# Mutational analysis of a nanobody against Sodalis single-stranded DNA-binding protein

The target was the single-stranded DNA-binding protein of Sodalis, possibly just one domain of it. The site combined a largely hydrophobic helical stretch with neighboring strands and loops, including a basic segment. The binder was a 126-residue nanobody (VHH), numbered sequentially rather than by an antibody scheme.

Target sequence: MNPGTSSPSESAEQPVTTLSGVITKSPSRIKNTAGRPMVKATILAESKKRSAYPLTVVGFDIMALELMAHLRGERLTVTGRMEWNGGYSLIADRIVSMS

Starting nanobody: DVQLVESGGGLVQAGGSLRLSCAASGFTFSDEWMYWGRQAPGKGREWVSGISDGGRLTAYASSVKGRFTISRDNAKNTLYLQMNNLKPEDTALYYCVKIKDDSDLDSLSGYPGFYWGQGTQVTVSS

Predicted complex (target, then binder):
Amino acid sequence: MNPGTSSPSESAEQPVTTLSGVITKSPSRIKNTAGRPMVKATILAESKKRSAYPLTVVGFDIMALELMAHLRGERLTVTGRMEWNGGYSLIADRIVSMS
Amino acid sequence: DVQLVESGGGLVQAGGSLRLSCAASGFTFSDEWMYWGRQAPGKGREWVSGISDGGRLTAYASSVKGRFTISRDNAKNTLYLQMNNLKPEDTALYYCVKIKDDSDLDSLSGYPGFYWGQGTQVTVSS
Repeated sequence: MNPGTSSPSESAEQPVTTLSGVITKSPSRIKNTAGRPMVKATILAESKKRSAYPLTVVGFDIMALELMAHLRGERLTVTGRMEWNGGYSLIADRIVSMS
Repeated sequence: DVQLVESGGGLVQAGGSLRLSCAASGFTFSDEWMYWGRQAPGKGREWVSGISDGGRLTAYASSVKGRFTISRDNAKNTLYLQMNNLKPEDTALYYCVKIKDDSDLDSLSGYPGFYWGQGTQVTVSS
């Protein structure tokens, strides 16, 4: 992060976040990404401060392959960075499936 | 018709190795992401490993990472799983999985389907 010029939303240097939740919309591949593997799913993200809320989880490359292996109803713990593109999404760096 | 035929399972002692194969037909194998899944007695199905269409990307469930290696031979339409250092908890029916590539998640079905074979039994004794 460079002082003096960064805007938190514009620089997209969000802190690493770990969230857990049940998948409510099964993963699907996103088309028209110039050949880069990309998968999107929705979880009902758990929170100690508020009611659980829907959150989009996005996986690229290896994470796309991992995310696509899970189904609606499975509970995931996802570590990644929140990004804003007309709405917040958690960009996955690591996925752990809890049995 | 999509067909997936697994083979290579058997009874093995803990610490042993097995190599599973999956013969695929009825679709363009080289265009598809492919997976291995398993189902242990009395448990639900779980994913084990996945591999991208060209084989460049591989992914593993944490319980098998470092012990199992997925690979594919697109010229032979065959998917492989090398399983090393097997443990009793790896005992399961192992099956080859093609994820139904249905990008229309808003359809009435709403649920991406899986194609899987009949499976091959792996039994690991202590």

All structures and binding outcomes came from computation, and none was measured. Each variant was built on and compared with the baseline, the highest-ranked design up to that point. Mutations always refer to the nanobody.

## Contacts around target Leu65

The first variant was Y35W + L105Y. In CDR1, Tyr35 hydrogen-bonded to the backbone of target Leu65 and packed against Leu65 and Ala69, while Leu105 in CDR3 had no consistent contact. The variant ranked far lower, and no reliable complex was predicted. Tryptophan is bulkier and lacks the tyrosine hydroxyl, so it may have fitted poorly against the helix.

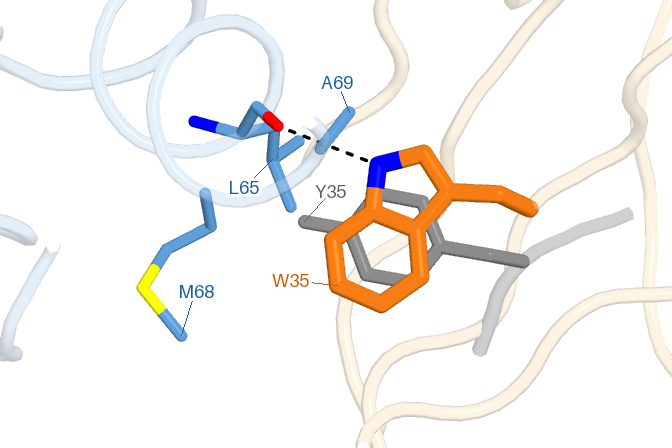
Y35W beside target Leu65, Met68 and Ala69, with the old side chain in gray, the new one in orange and target residues in blue. Dashes in these pictures mark polar contacts in a single prediction; some don't hold up in repeat predictions, and the text doesn't count them.

G50A + L57F altered CDR2, where Gly50 grazed target Leu65 and Leu57 rested on target Pro37 and Asp61. The pair was computed to be strongly unfavorable, leaving the binding orientation uncertain. Both mutations added volume, which suggested crowding at one position or both.

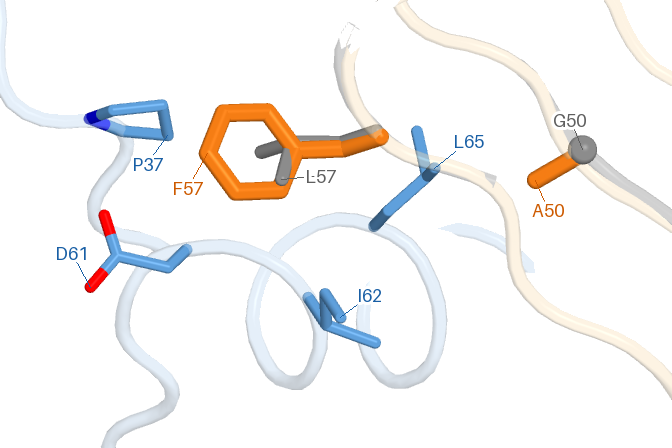
G50A and L57F superposed on the baseline pose, with target Pro37, Asp61, Ile62 and Leu65.

I51P + D101G replaced two residues with marginal contacts, Ile51 (CDR2) to target Leu65 and Asp101 (CDR3) to target Arg29. It ranked well below the baseline and could not be placed with confidence. Proline removes a backbone hydrogen-bond donor and glycine adds flexibility, so either might have disturbed the shape of its loop.

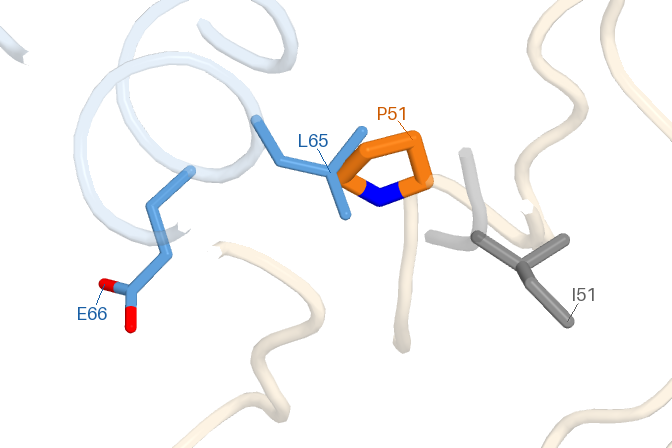
I51P superposed on the baseline pose, with target Leu65 and Glu66.

L57I + K100P changed the leucine lying on target Pro37 and Asp61, along with a CDR3 lysine that had no persistent contact. This variant ranked higher and became the baseline. Ile57 packed against target Asp61, Ile62 and Leu65, Pro100 lightly touched target Met68, and binder Asp101 gained a salt bridge to target Lys31. Isoleucine may have fitted the helix better, and proline may have steadied CDR3, but their contributions were not separated.

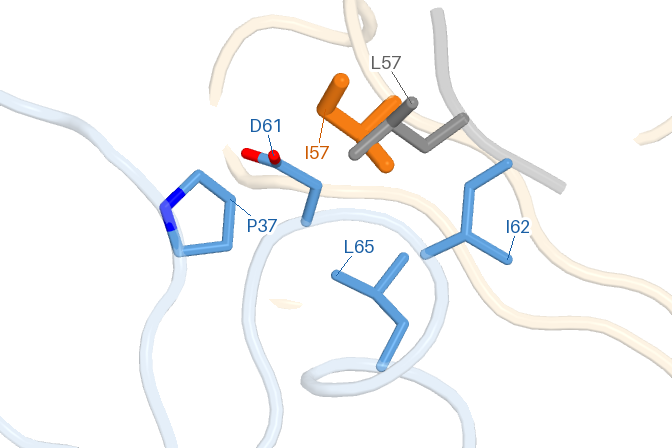
L57I with target Pro37, Asp61, Ile62 and Leu65.

In G50R + D104G, the glycine beside target Leu65 was replaced together with a CDR3 aspartate that lacked a regular partner. The computed effect was highly unfavorable, and no dependable pose emerged. A long, charged arginine probably had little room so near the helix.

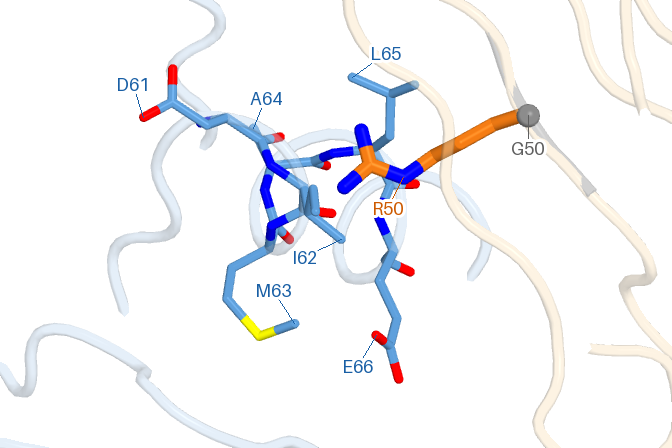
G50R superposed on the baseline pose, with target residues Asp61 through Glu66.

D31Y + Y35M involved CDR1: the Asp31 backbone hydrogen-bonded to target Arg29, and Tyr35 engaged target Leu65 and Ala69. The ranking fell steeply. Tyr31 only brushed Arg29, and Met35 retained Ala69 alone. Both hydrogen bonds had disappeared, a likely reason for the drop.

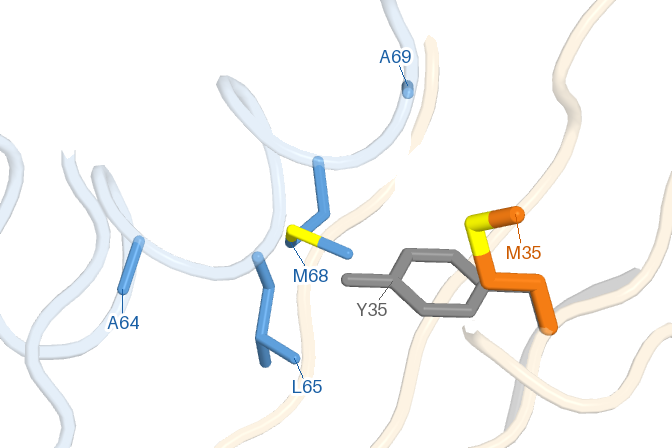
Y35M with target Ala64, Leu65, Met68 and Ala69.

## The Ser26–Lys31 segment of the target

G54D + S103I lay at the periphery, with Gly54 (CDR2) making no consistent contact and Ser103 (CDR3) skimming target Ser28. The ranking was essentially unchanged, and the baseline was kept. Neither new side chain engaged the target, although binder Leu105 came to rest on target Ser26. These exposed positions seemed to tolerate both mutations.

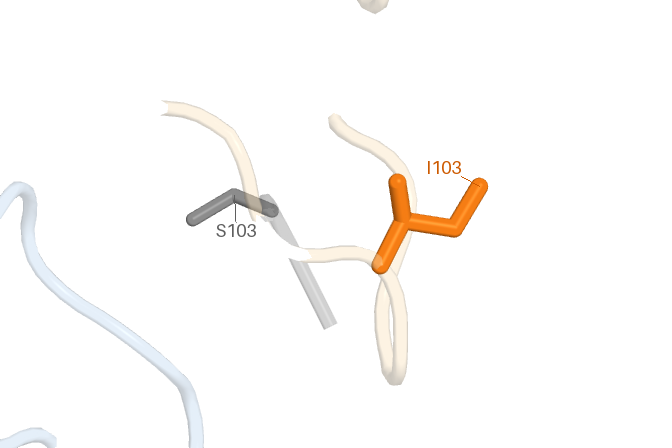
S103I with the baseline nanobody superposed on the new pose and no target residue near enough to draw.

D101N + D106E modified two acidic CDR3 residues. Asp101 formed salt bridges with target Arg29 and Lys31, and Asp106 formed one with target Arg72. The variant ranked lower. Asn101 barely reached its basic neighbors, while Glu106 hydrogen-bonded to target Ser26 instead. The lost charge pairing plausibly explained the result, since neutral asparagine cannot form a salt bridge.

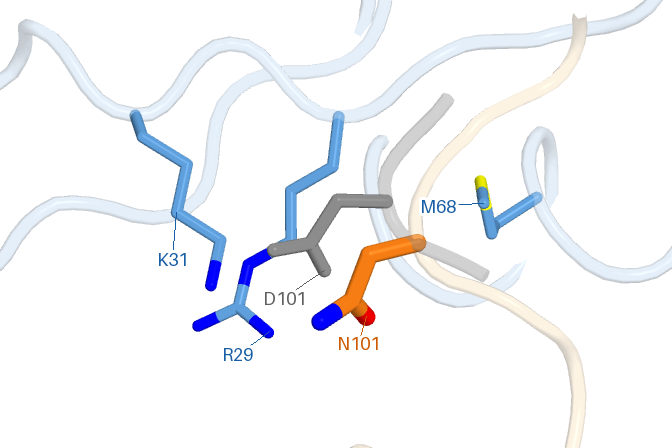
D101N with target Arg29, Lys31 and Met68.

D31S + G50Q combined changes at the backbone contact to target Arg29 and at the glycine next to target Leu65. It was computed to be very unfavorable, with no trustworthy binding mode. Serine could in principle have preserved a backbone hydrogen bond, making the bulk of Gln50 the likelier cause.

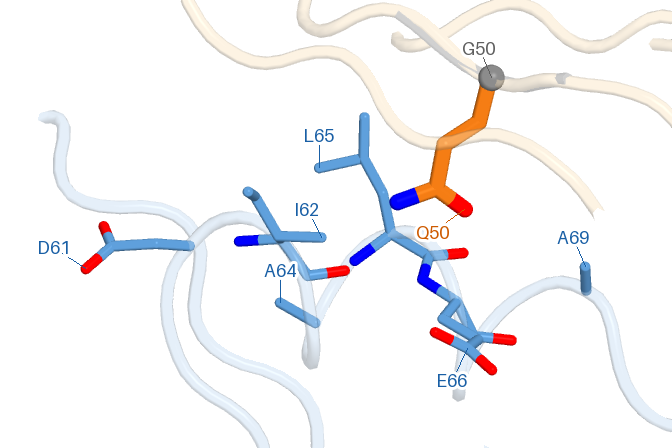
G50Q superposed on the baseline pose, with target Asp61, Ile62, Ala64, Leu65, Glu66 and Ala69.

## CDR2 and the adjoining CDR3 contacts

I57E + A59N replaced two nonpolar CDR2 residues, Ile57 on target Asp61, Ile62 and Leu65, and Ala59 on Leu65. The variant ranked much lower and had no well-defined pose. Polar groups probably suited this hydrophobic patch poorly, and Glu57 may have been repelled by target Asp61.

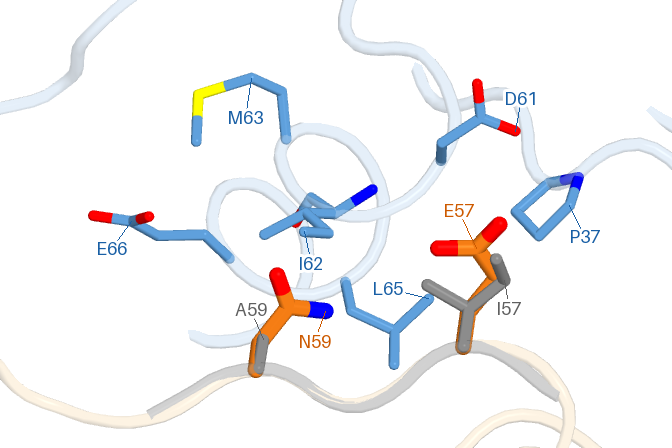
I57E and A59N superposed on the baseline pose, with target Pro37, Asp61, Ile62, Met63, Leu65 and Glu66.

D53W + S103Y introduced aromatics where Asp53 (CDR2) and Ser103 made glancing contacts with target Arg29 and Ser28, respectively. The pair proved strongly unfavorable in the calculation, and the complex could not be modeled confidently. Position 103 had accepted isoleucine, so the larger rings or the loss of an acid near Arg29 may have been responsible.

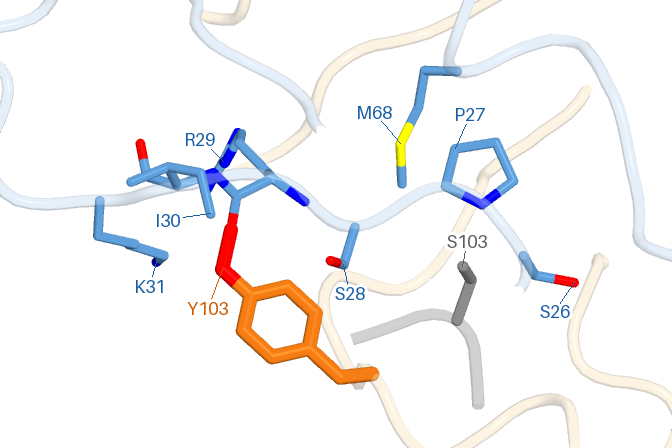
S103Y with target residues Ser26 through Lys31 and Met68.

G50D + D101N altered the glycine bordering target Leu65 and the aspartate paired with target Arg29 and Lys31. It ranked far below the baseline, without a reliable pose. The earlier variant containing D101N had fallen less, pointing to an added cost from Asp50. Every replacement of Gly50, even alanine, had now accompanied a large drop, consistent with a tight space, though none was tested alone.

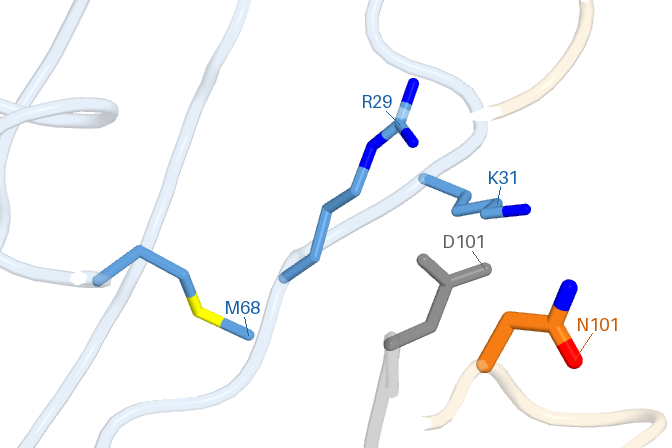
D101N superposed on the baseline pose, with target Arg29, Lys31 and Met68.

## The Pro37 and Leu71 flanks of the site

S52D + F114W spanned the interface: Ser52 (CDR2) lightly touched target Pro37 and Leu65, and Phe114 (CDR3) packed against target Leu71. The variant ranked much higher and was adopted as the baseline. Asp52 packed on Pro37, and Trp114 covered target Ala69 as well as Leu71. The larger indole probably buried more nonpolar surface, and the added acid may have complemented the nearby basic segment.

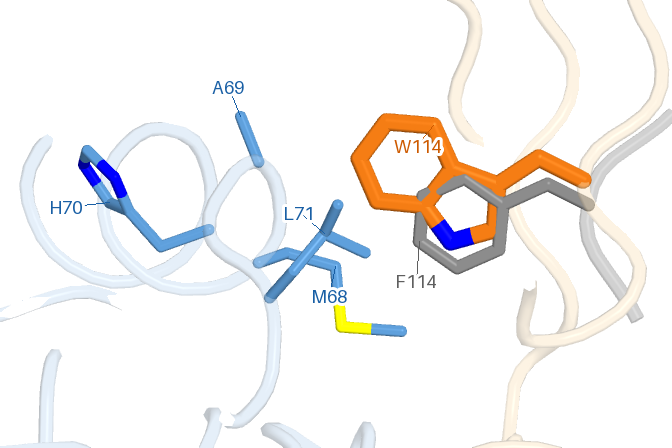
F114W with target Met68, Ala69, His70 and Leu71.

D52L + W114F revisited those positions, where Asp52 met target Pro37 and Trp114 met target Ala69 and Leu71. The computed outcome was markedly unfavorable. Leu52 contacted target Pro37 and Leu65, but Phe114 kept only Leu71, and binder Tyr35 lost its hydrogen bond and packing to the helix. The nanobody appeared to have shifted, through either mutation or both.

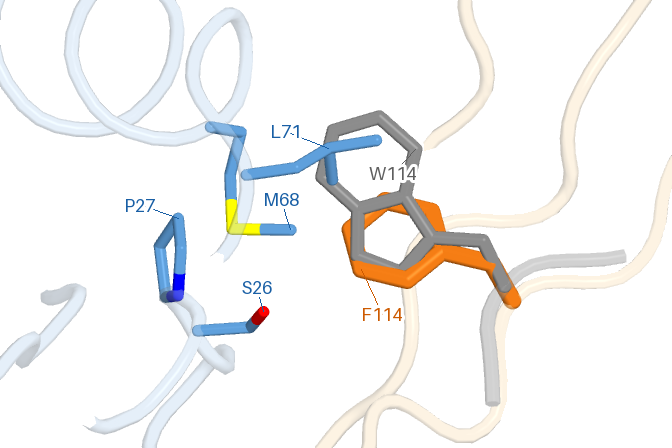
W114F with the baseline nanobody superposed on the new pose, showing target Ser26, Pro27, Met68 and Leu71.

Y35T + D101Y changed the tyrosine on target Leu65 and Ala69 and the aspartate bridging target Arg29 and Lys31, which by now also shared a backbone hydrogen bond with Arg29. The ranking dropped sharply. Thr35 made no lasting contact, and Tyr101 packed on both basic residues without salt bridges. Binder Asp102 took over the backbone bond, while Trp114 lost target Ala69. Threonine was probably too short, and aromatic packing apparently did not make up for the combined losses.

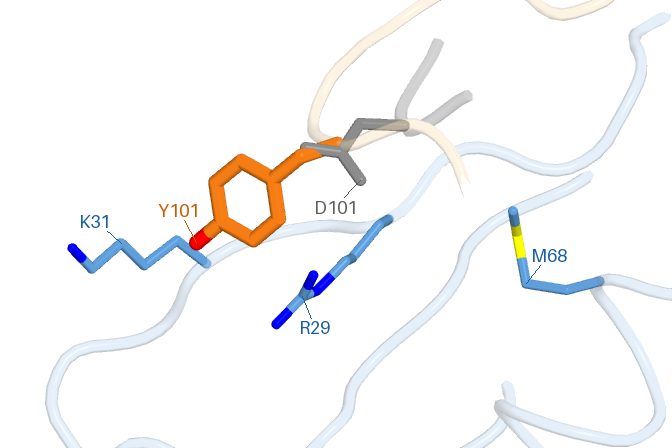
D101Y with target Arg29, Lys31 and Met68.

D31G + L108R removed the side chain of Asp31, whose backbone bonded to target Arg29, and replaced Leu108, a CDR3 residue with no steady partner. The variant ranked about level with the baseline and was not carried forward. Gly31 preserved the hydrogen bond, and Arg108 remained uninvolved. The aspartate side chain at position 31 therefore seemed dispensable.

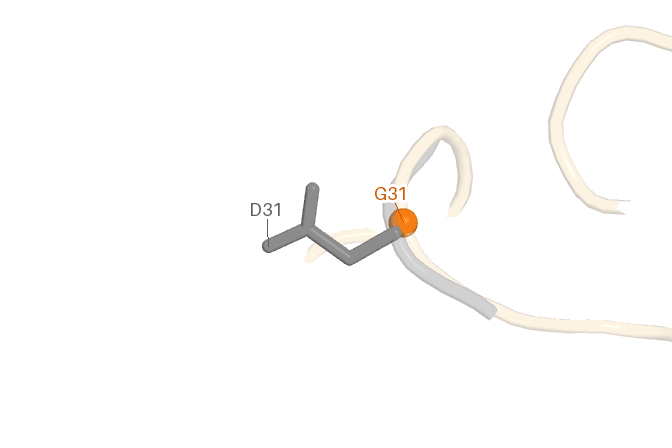
D31G, with no target residue close enough to be shown.

P112V + W114F affected the end of CDR3, where Pro112 grazed target Leu71 and Trp114 lay across target Ala69 and Leu71. This combination ranked far lower. Val112 had no consistent contact, Phe114 reached only Leu71, and binder Asp101 lost its backbone bond and salt bridge to target Arg29. Both reversions to phenylalanine had thus fared badly, supporting a role for tryptophan, although each came with a second mutation.

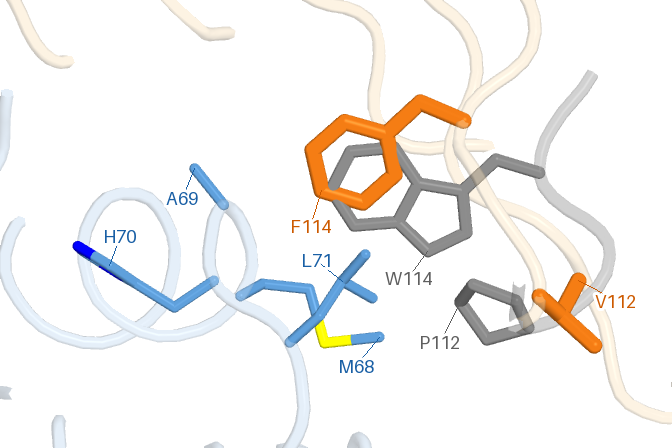
P112V and W114F with target Met68, Ala69, His70 and Leu71.

## The hydrophobic center

W33F + S107T paired a CDR1 change with one at a noncontacting CDR3 serine. Trp33 packed against target Arg29, Pro37, Val39, Ala64, Leu65 and Met68. The variant was computed to be unfavorable. Phe33 no longer reached Val39 or Ala64, and Thr107 stayed out of contact. Binder Ile99 gained target Ala69, but Asp101 lost its backbone bond and salt bridge to Arg29. The smaller ring likely left the pocket underfilled.

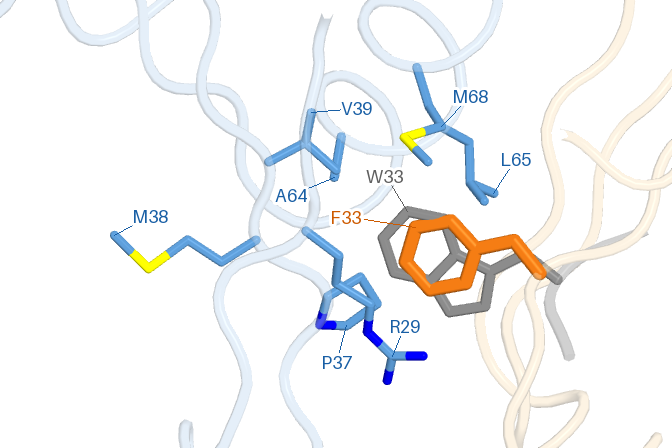
W33F with target Arg29, Pro37, Met38, Val39, Ala64, Leu65 and Met68.

I51L + D52F altered Ile51, in slight contact with target Leu65, and Asp52, which rested on target Pro37. It ranked much lower, and no credible pose was obtained. As with leucine, a larger hydrophobic residue at position 52 may have crowded the interface, though Leu51 could also have contributed.

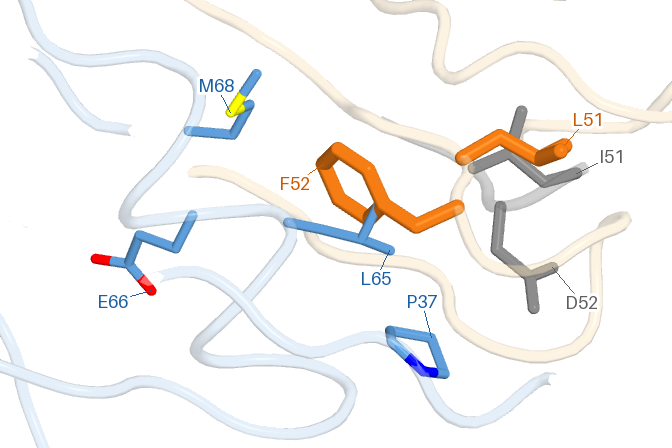
I51L and D52F superposed on the baseline pose, with target Pro37, Leu65, Glu66 and Met68.

## The complete interface

The best design carried S52D + L57I + K100P + F114W. It ranked far higher than the starting nanobody, and its interface was predicted with confidence.

Final nanobody: DVQLVESGGGLVQAGGSLRLSCAASGFTFSDEWMYWGRQAPGKGREWVSGIDDGGRITAYASSVKGRFTISRDNAKNTLYLQMNNLKPEDTALYYCVKIPDDSDLDSLSGYPGWYWGQGTQVTVSS

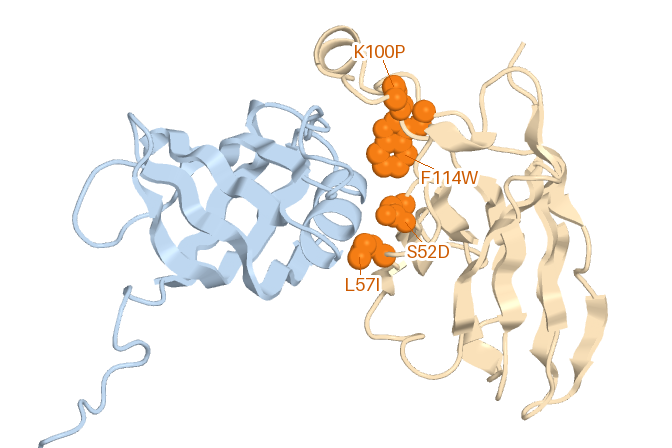
The final complex, with the target in pale blue, the nanobody in pale orange and side chains differing from the start as orange spheres.

The predictions favored close nonpolar packing along the target helix. Binder Trp33 filled the pocket around target Pro37, Val39, Leu65 and Met68, Tyr35 supplied a hydrogen bond to the Leu65 backbone, and Trp114 covered target Ala69 and Leu71. Binder Ile57 and Ala59 provided compact hydrophobic contacts with Leu65, supported by Ile99 on Met68 and framework Trp47 on target Glu66 and Ala69.

Toward the target's basic segment, the predictions favored acidic side chains. Binder Asp101 paired with Arg29 and Lys31, Asp53 paired with Arg29, and Asp104 hydrogen-bonded to target Ser26, while position 31 contributed through its backbone. Small, acidic Asp52 sat against target Pro37.

Because mutations were tested in pairs, preferences at single positions remained inferences. The predictions argued against any side chain at binder position 50, bulky hydrophobic residues at 52, polar residues at 57 and 59, smaller rings at 33 and 114, replacing Tyr35, and removing the charge of Asp101.